# Refining a minibinder against a Planctomycetia BD-FAE-like protein

The target is a BD-FAE-like domain-containing protein from Planctomycetia. Its site combines a hydrophobic patch, formed by helix and strand residues, with surrounding loops and helices that carry polar and charged side chains.

Target sequence: MSKRWQRFLWWLIATFLLSLTLPASSVTAADDDYREVIYGHKDGLALTFDVFEPTSPANGSAVVFIVSGGWHSKWNPPQQTRFILSPFLAAGYKTFAVRHGSSPRYSIAEAVSDVRQAIRFIRRDAESYDIDPNRIGVIGMSAGGHLTLMLATTGDDGDAESDDPLAKTSSRITAGVALVPPSDLTNYVWSTPGLADQYRRFPALDITKDEAKAVSPLYHVTADDAPCLIISGGKDTLVLPEQGRMIHDKMDATDVENQFILYENSGHGLENDMPQAITESLEWFKKQFDAAK

The starting binder has 76 residues and three helices: MDFSAYEKKLFKLKDEVIKNGLKKAKKMSVDEILKLLYNYFFAPIHLAIYLTPEEEEKYNKAFNEVLAEYKRRLKE

Predicted starting complex, target first:
């Protein structure tokens, strides 16, 4: 076999591997391939997530997107959610869009409890989802980024003494990706002067400083926390990039694997840098899932 | 009522999407439409406390028109 054939074969392998990371924009057969799942109940209402099937060969890993902004959560038309998640679907991830009890009816602490329950639910049923229960990553933006960091810093092995199989299941995540996350809510409560003027429009932040501390990832970092990618915008005036830098510094000091990326010219929406932020998120999950066993 | 700079930006984005989203997208490259769709998707989560049901319906319709244009351009 000539050296020319060996180079051609390696080129084919590399091209194939690259095609597995491309967006699934050319795959149309899976556009209606989703379902809505009830993972809990509150006050006679259902807590739900949507499940989307990967659009390339499944890799056995799960990516959970937290649907939250200002700690409001809402149903989105599934076609829109599928579009936003399409890079993860094209990478072979089973993907979950998790909703939580929404502000103003429910608190931040209750939103944390809801998304934690969703992680236990997904892990408990991992076989039925065709996923590895040890390869569950979480991504969120803004308040969803905050909730991602809460899951990363406050994961537990479950309550072995509970009669509830769900409560026995671990809430730990394999990796987090937090886009423009607040990490220290004690600076944003309505009773605290300063940058919180924008946050006075978010009813969820009408809480005491002690309540805010309890739901601030910055004060819960321990050495066994999940590795996190943290991305901030240098022009973000709603969630200052300091918030991302503070949790990054705390994780470094505590020997928690993490990476911090600052897009100097982006605000709270990450704007023109959002596609690159998604690329970095895919690379982070691949790294962390490859390391997990 | 005084809105924060962020809220003013979100209300301008809402009006852009509803009134001119498709028209703007038709003048853009495929890559620019993708960035536009990311911005349009994440804004409504924060806007949810300010949208009427009618405004939310108009926003979703306009978003879907831009998304349809994006998909059409990918087939070219």
């Amino acid at each position: 076999m000539s050296k020319r054939w060996q180079r051609f074969l390696w080129w084919l392998i590399a091209t194939f591997l690259l095609s597995l990371t491309l967006p699934a924009s050319s795959v149309t057969a899976a556009d209606d391939d989703y379902r809505e799942v009830i993972y809990g109940h509150k006050d006679g209402l259902a807590l739900t997530f949507d499940v989307f099937e990967p659009t390339s060969p499944a890799n056995g890993s799960a990516v959970v997107f937290i649907v939250s902004g200002g700690w409001h959560s809402k149903w989105n038309p599934p076609q829109q959610t599928r579009f936003i998640l399409s890079p993860f679907l094209a990478a072979g991830y089973k993907t979950f869009a998790v909703r939580h009890g929404s502000s103003p009816r429910y608190s931040i602490a209750e939103a944390v409890s809801d998304v934690r329950q969703a992680i236990r639910f997904i892990r408990r049923d991992a076989e039925s989802y065709d996923i590895d229960p040890n390869r569950i990553g979480v991504i969120g933006m803004s308040a969803g980024g905050h909730l991602t960091l809460m899951l990363a810093t406050t994961g537990d092995d479950g309550d072995a003494e509970s009669d509830d199989p769900l409560a026995k299941t671990s809430s730990r995540i394999t990796a987090g990706v937090a886009l423009v996350p607040p990490s220290d809510l004690t600076n944003y409560v309505w009773s605290t002067p300063g940058l919180a003027d924008q946050y006075r429009r978010f009813p969820a932040l009408d809480i005491t400083k002690d309540e805010a501390k309890a739901v601030s990832p910055l004060y819960h970092v321990t050495a066994d926390d999940a590795p996190c990618l943290i991305i901030s915008g240098g022009k973000d005036t709603l969630v200052l990039p300091e918030q991302g830098r503070m949790i990054h510094d705390k994780m470094d000091a505590t020997d928690v694997e993490n990476q911090f990326i600052l897009y100097e010219n982006s605000g709270h929406g990450l704007e023109n840098d959002m596609p690159q932020a998604i690329t970095e998120s895919l690379e982070w999950f691949k790294k962390q899932f490859d390391a997990a066993k | 009522m005084d809105f924060s700079a962020y809220e003013k930006k979100l209300f301008k984005l809402k009006d852009e999407v509803i009134k001119n989203g498709l028209k703007k997208a038709k003048k853009m490259s495929v890559d620019e439409i993708l960035k536009l769709l990311y911005n349009y998707f994440f804004a409504p989560i924060h806007l949810a406390i300010y949208l009427t049901p009618e405004e939310e319906e108009k926003y979703n319709k306009a978003f879907n028109e831009v998304l349809a244009e994006y998909k059409r351009r990918l087939k070219e």

Binder helix 2 lies across target Phe65, Ile84, Met141 and Met274. The N-terminus and helix 1 sit near target Arg201, while helix 3 passes target Lys74, Gln80 and Phe83. Each variant mutates the current lead, the best binder so far. All structures and outcomes are computed, with each verdict resting on the score of a predicted interface rather than an experiment.

## Variant 1: K9R and F63M

With K9R in helix 1 and F63M in helix 3, the score is essentially unchanged. Binder Lys9 forms a salt bridge with target Glu271, whereas arginine finds no lasting partner. Methionine at 63 rests against target Gln80, as phenylalanine does. Neither the bridge nor the ring appears essential, and the starting design remains the current lead.

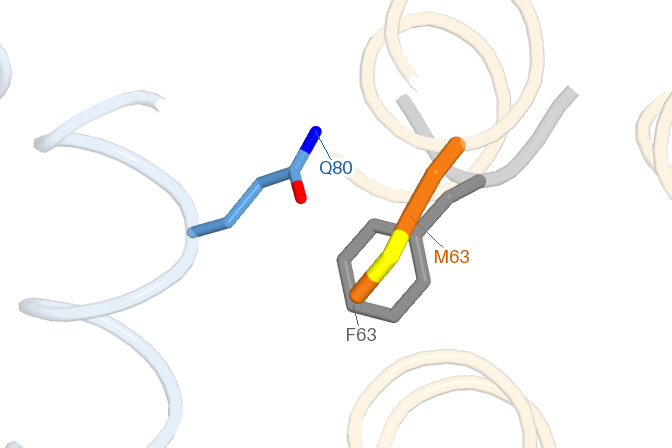
F63M beside target Gln80, with the old side chain gray, the new one orange and target residues blue. The close-ups each come from a single predicted structure, whose polar contacts are dashed; the description keeps to bonds found in a majority of the models.

## Variant 2: Y38S and Y70F

Y38S in helix 2 and Y70F in helix 3 give a variant that is inferior by the score. Binder Tyr38 covers target Ile84, Met274 and Pro275, but the small serine meets target Trp5 in a shifted pose. Position 70 loses its hold on target Phe83. Reduced hydrophobic coverage is a plausible cause, though either mutation could be responsible.

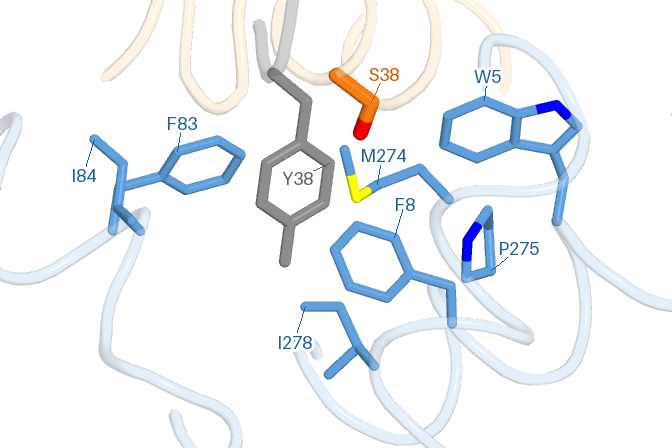
Y38S with target residues including Trp5, Ile84, Met274 and Pro275.

## Variant 3: F41M and A48V

When helix 2 takes F41M and A48V, the modelled interface deteriorates. Binder Phe41 nestles among target Phe65, Asn76, Gln80, Thr81 and Ile84. Methionine reaches only target Ile84 and Met274, and the binder moves. Valine at 48 makes fuller contact than alanine, meeting target His72 and Lys74, so the missing ring is the likelier, though unproven, problem.

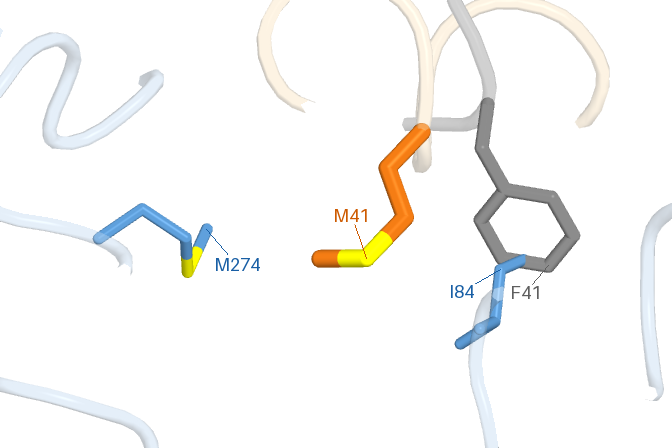
F41M near target Ile84 and Met274, with the old binder overlaid on the new pose.

## Variant 4: F42E and E56W

The pair F42E and E56W is inferior by the score. In helix 2, binder Phe42 contacts target Phe65, Ile84, Met141 and Met274, while glutamate touches Met141 and Gly269 in an altered pose. In helix 3, tryptophan gives up the salt bridge to target Lys74 and only grazes Trp75 and Asn76. Placing a charge among nonpolar groups and breaking an ion pair could both be costly.

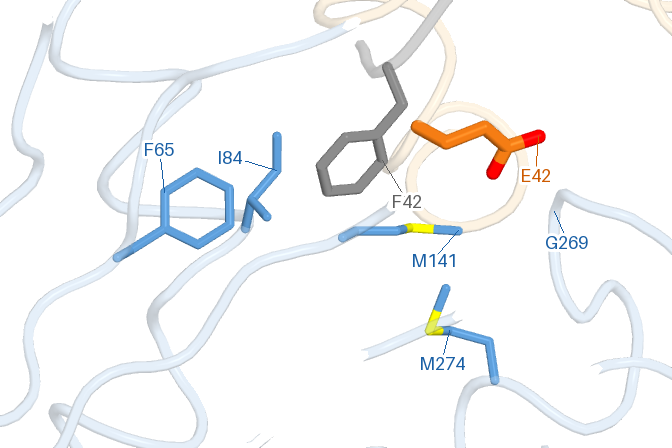
F42E among target Phe65, Ile84, Met141, Gly269 and Met274.

## Variant 5: Y6P and E7Q

Y6P and E7Q, both in helix 1, leave the score about level. Binder Tyr6 lies against target Leu238 and His268, and binder Glu7 forms a salt bridge with target Arg201. Their replacements merely brush Arg201. The contacts do not explain why these losses are tolerated, and neither mutation is kept.

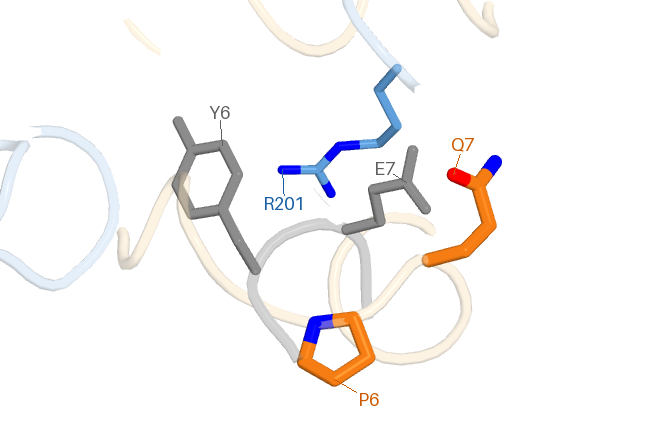
Y6P and E7Q near target Arg201, with the old binder overlaid on the new pose.

## Variant 6: F41L and F42L

With F41L and F42L in helix 2, the modelled interface deteriorates. Of the phenylalanines' broad contacts, binder Leu41 retains only target Ile84, and binder Leu42 only target Met141. Both lose target Phe65. Leucine is also hydrophobic, so the patch seems to need the size or flat shape of a ring at one or both positions.

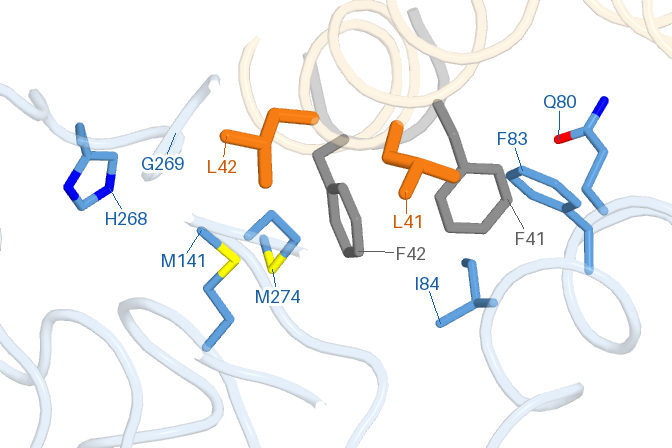
F41L and F42L with target residues including Ile84, Met141 and Met274.

## Variant 7: D2K and N60H

With D2K in the N-terminal loop and N60H in helix 3, the modelled interface improves. Position 2 keeps its backbone hydrogen bond to target Arg201 and adds one to Asp197, whose negative charge may suit lysine better than aspartate. Histidine at 60 preserves the contact with target Pro77 and adds hydrogen bonds to Gln80. Either mutation could account for the gain, and both enter the current lead.

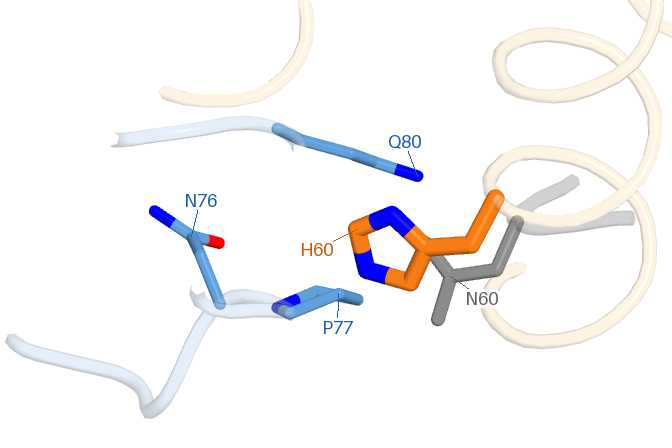
N60H beside target Asn76, Pro77 and Gln80.

## Variant 8: E56S and L67Y

E56S and L67Y in helix 3 make a variant that is far inferior by the score. Serine cannot replace the salt bridge from binder Glu56 to target Lys74, and binder Ala48 loses its backbone hydrogen bond to the same lysine. Tyrosine at 67 touches target Phe83, as leucine does. Together with variant 4, this suggests the bridge matters, although tyrosine's bulk may also contribute.

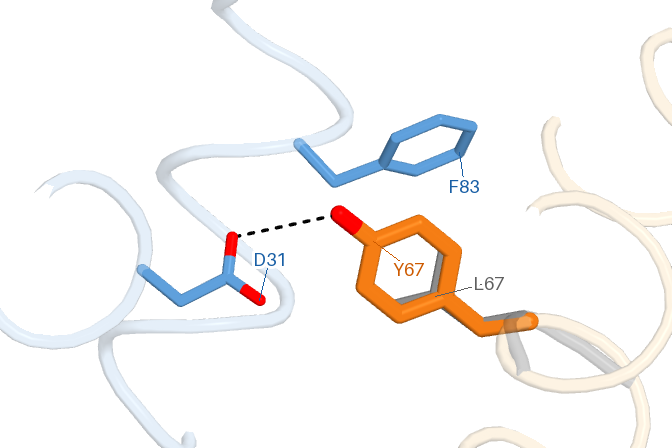
L67Y with target Asp31 and Phe83.

## Variant 9: I49M and N64D

Combining I49M in helix 2 with N64D in helix 3 makes little difference to the score. Methionine keeps isoleucine's contacts with target His72 and Phe202 but drops Arg201. Aspartate, like asparagine, hydrogen bonds to target Gln80. These similar side chains appear to do similar jobs, and the current lead stands.

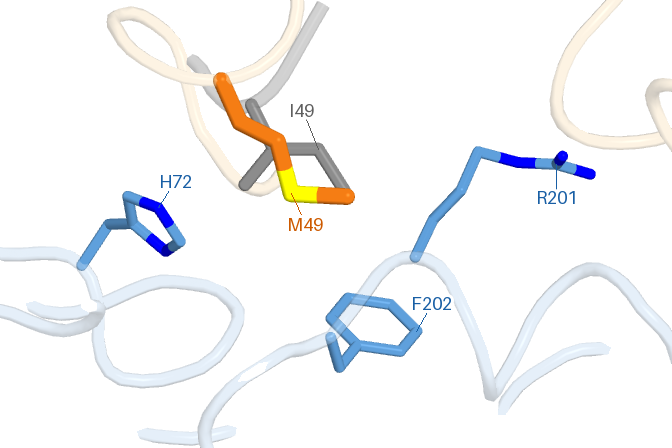
I49M beside target His72, Arg201 and Phe202.

## Variant 10: I49M and F63Y

I49M paired with F63Y scores on a par with the current lead. Binder Met49 now touches target His72 and Pro203, giving up Arg201 and Phe202. Tyrosine at 63 keeps the contact with target Gln80, and its added hydroxyl brings no evident benefit.

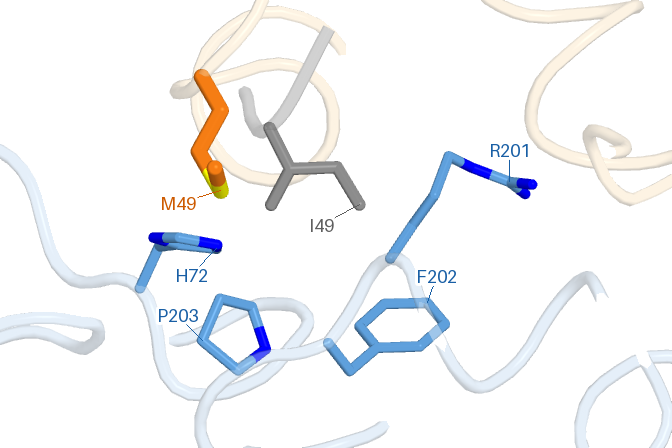
I49M with target His72, Arg201, Phe202 and Pro203.

## Variant 11: K9E and N64D

Under K9E and N64D, the modelled interface holds steady. Binder Lys9 has no stable target partner in the current lead, and glutamate finds none either, which may explain why reversing the charge is tolerated. Binder Asp64 again preserves the hydrogen bond to target Gln80.

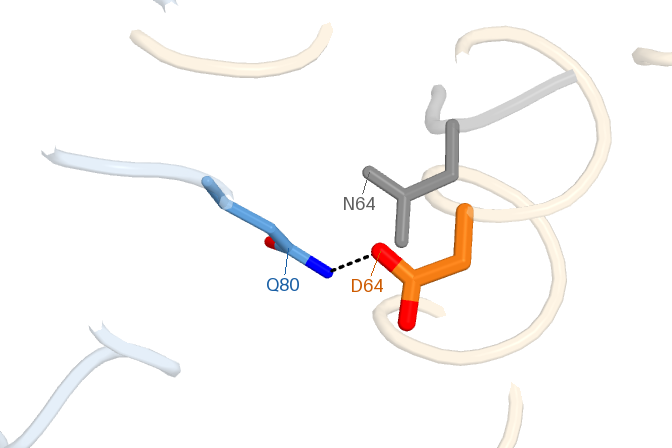
N64D beside target Gln80.

## Variant 12: P44K and N64D

The variant carrying P44K and N64D is superior by the score. Binder Pro44 makes no persistent target contact, whereas lysine hydrogen bonds to target Asn76 and Gln80. Replacing proline may also make helix 2 more regular. Binder Asp64 still bonds to target Gln80, binder His60 loses a bond to it, and binder Tyr38 gains one to the backbone of target Ile84.

Because N64D brings no gain in variants 9 and 11, P44K is the probable driver, although it is not tested alone. Both mutations join the current lead.

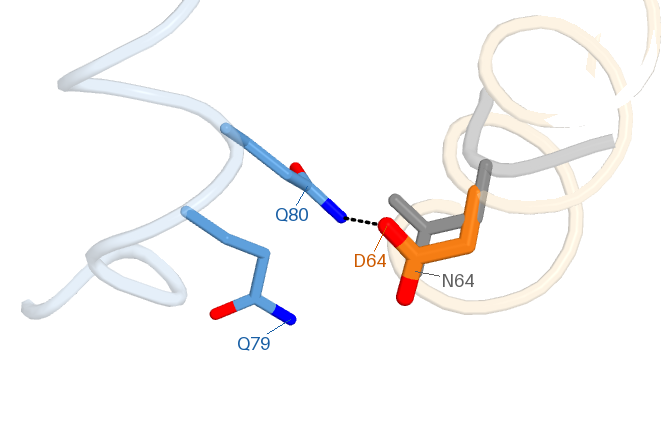
N64D with target Gln79 and Gln80.

## Variant 13: H60N and F63Y

The reversion H60N, together with F63Y, yields a comparable score. Asparagine matches histidine's contact with target Pro77 and its backbone hydrogen bond to Gln80, while binder residue 63 stays against that glutamine. Histidine seems dispensable in this background, but the current lead retains it.

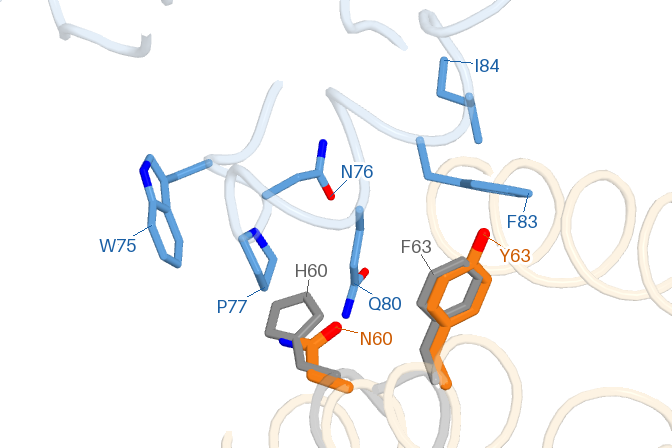
H60N and F63Y with target residues including Pro77, Gln80 and Phe83.

## Variant 14: E7Y and N39F

After E7Y in helix 1 and N39F in helix 2, the modelled interface deteriorates. Tyrosine trades the salt bridge with target Arg201 and contact with Gln198 for contact with Phe202. Phenylalanine at 39 only skims target Glu271, which asparagine meets more fully. Since variant 5 tolerates losing that bridge, bulky rings in polar surroundings are a more plausible cause than the lost charge alone.

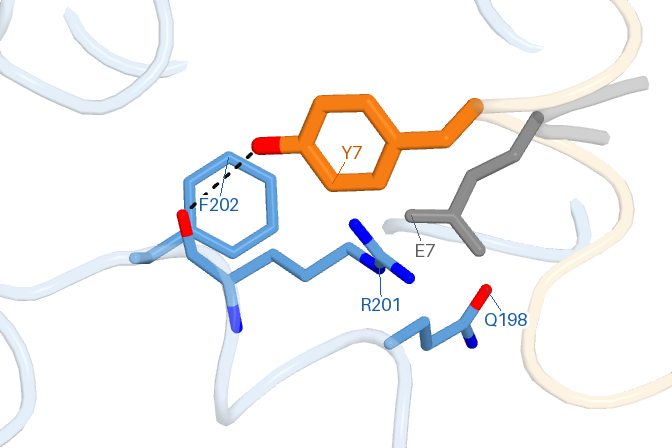
E7Y near target Gln198, Arg201 and Phe202.

## Variant 15: I49S and F63L

I49S and F63L leave the score much as it is. Serine keeps contact with target His72 but lacks isoleucine's reach to Arg201 and Phe202. Leucine at 63 still leans on target Gln80. Both positions appear to accept smaller side chains, and the current lead is unchanged.

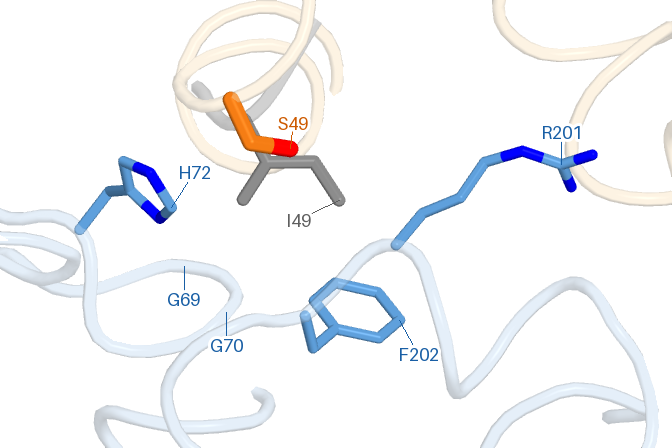
I49S with target Gly69, Gly70, His72, Arg201 and Phe202.

## What the target wants from a binder

The best design is variant 12, which carries D2K, P44K, N60H and N64D and is far superior to the start by the score.

Final sequence: MKFSAYEKKLFKLKDEVIKNGLKKAKKMSVDEILKLLYNYFFAKIHLAIYLTPEEEEKYHKAFDEVLAEYKRRLKE

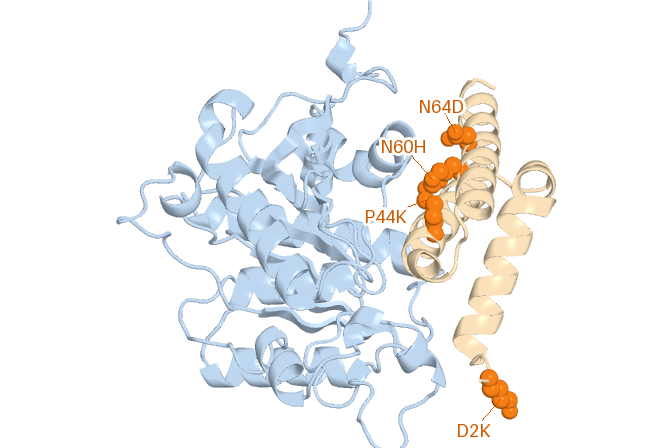
The final complex, with the target pale blue, the binder pale orange and side chains that differ from the start as orange spheres.

The predictions favor an aromatic core on binder helix 2, with Tyr38, Phe41 and Phe42 covering target Phe65, Ile84, Met141 and Met274. Around it they favor polar partners: an acid at binder position 56 for target Lys74, lysine at 44 for target Asn76 and Gln80, and hydrogen bonding residues at 60 and 64 for target Gln80. Lysine at binder position 2 may help near target Asp197. Binder positions 9, 49 and 63 tolerate every replacement tried.

Because the mutations come in pairs, these assignments remain inferences. Within that limit, the predictions argue against shrinking or charging the aromatic core, removing the acid at 56, or placing bulky rings at binder positions 7, 39 and 67.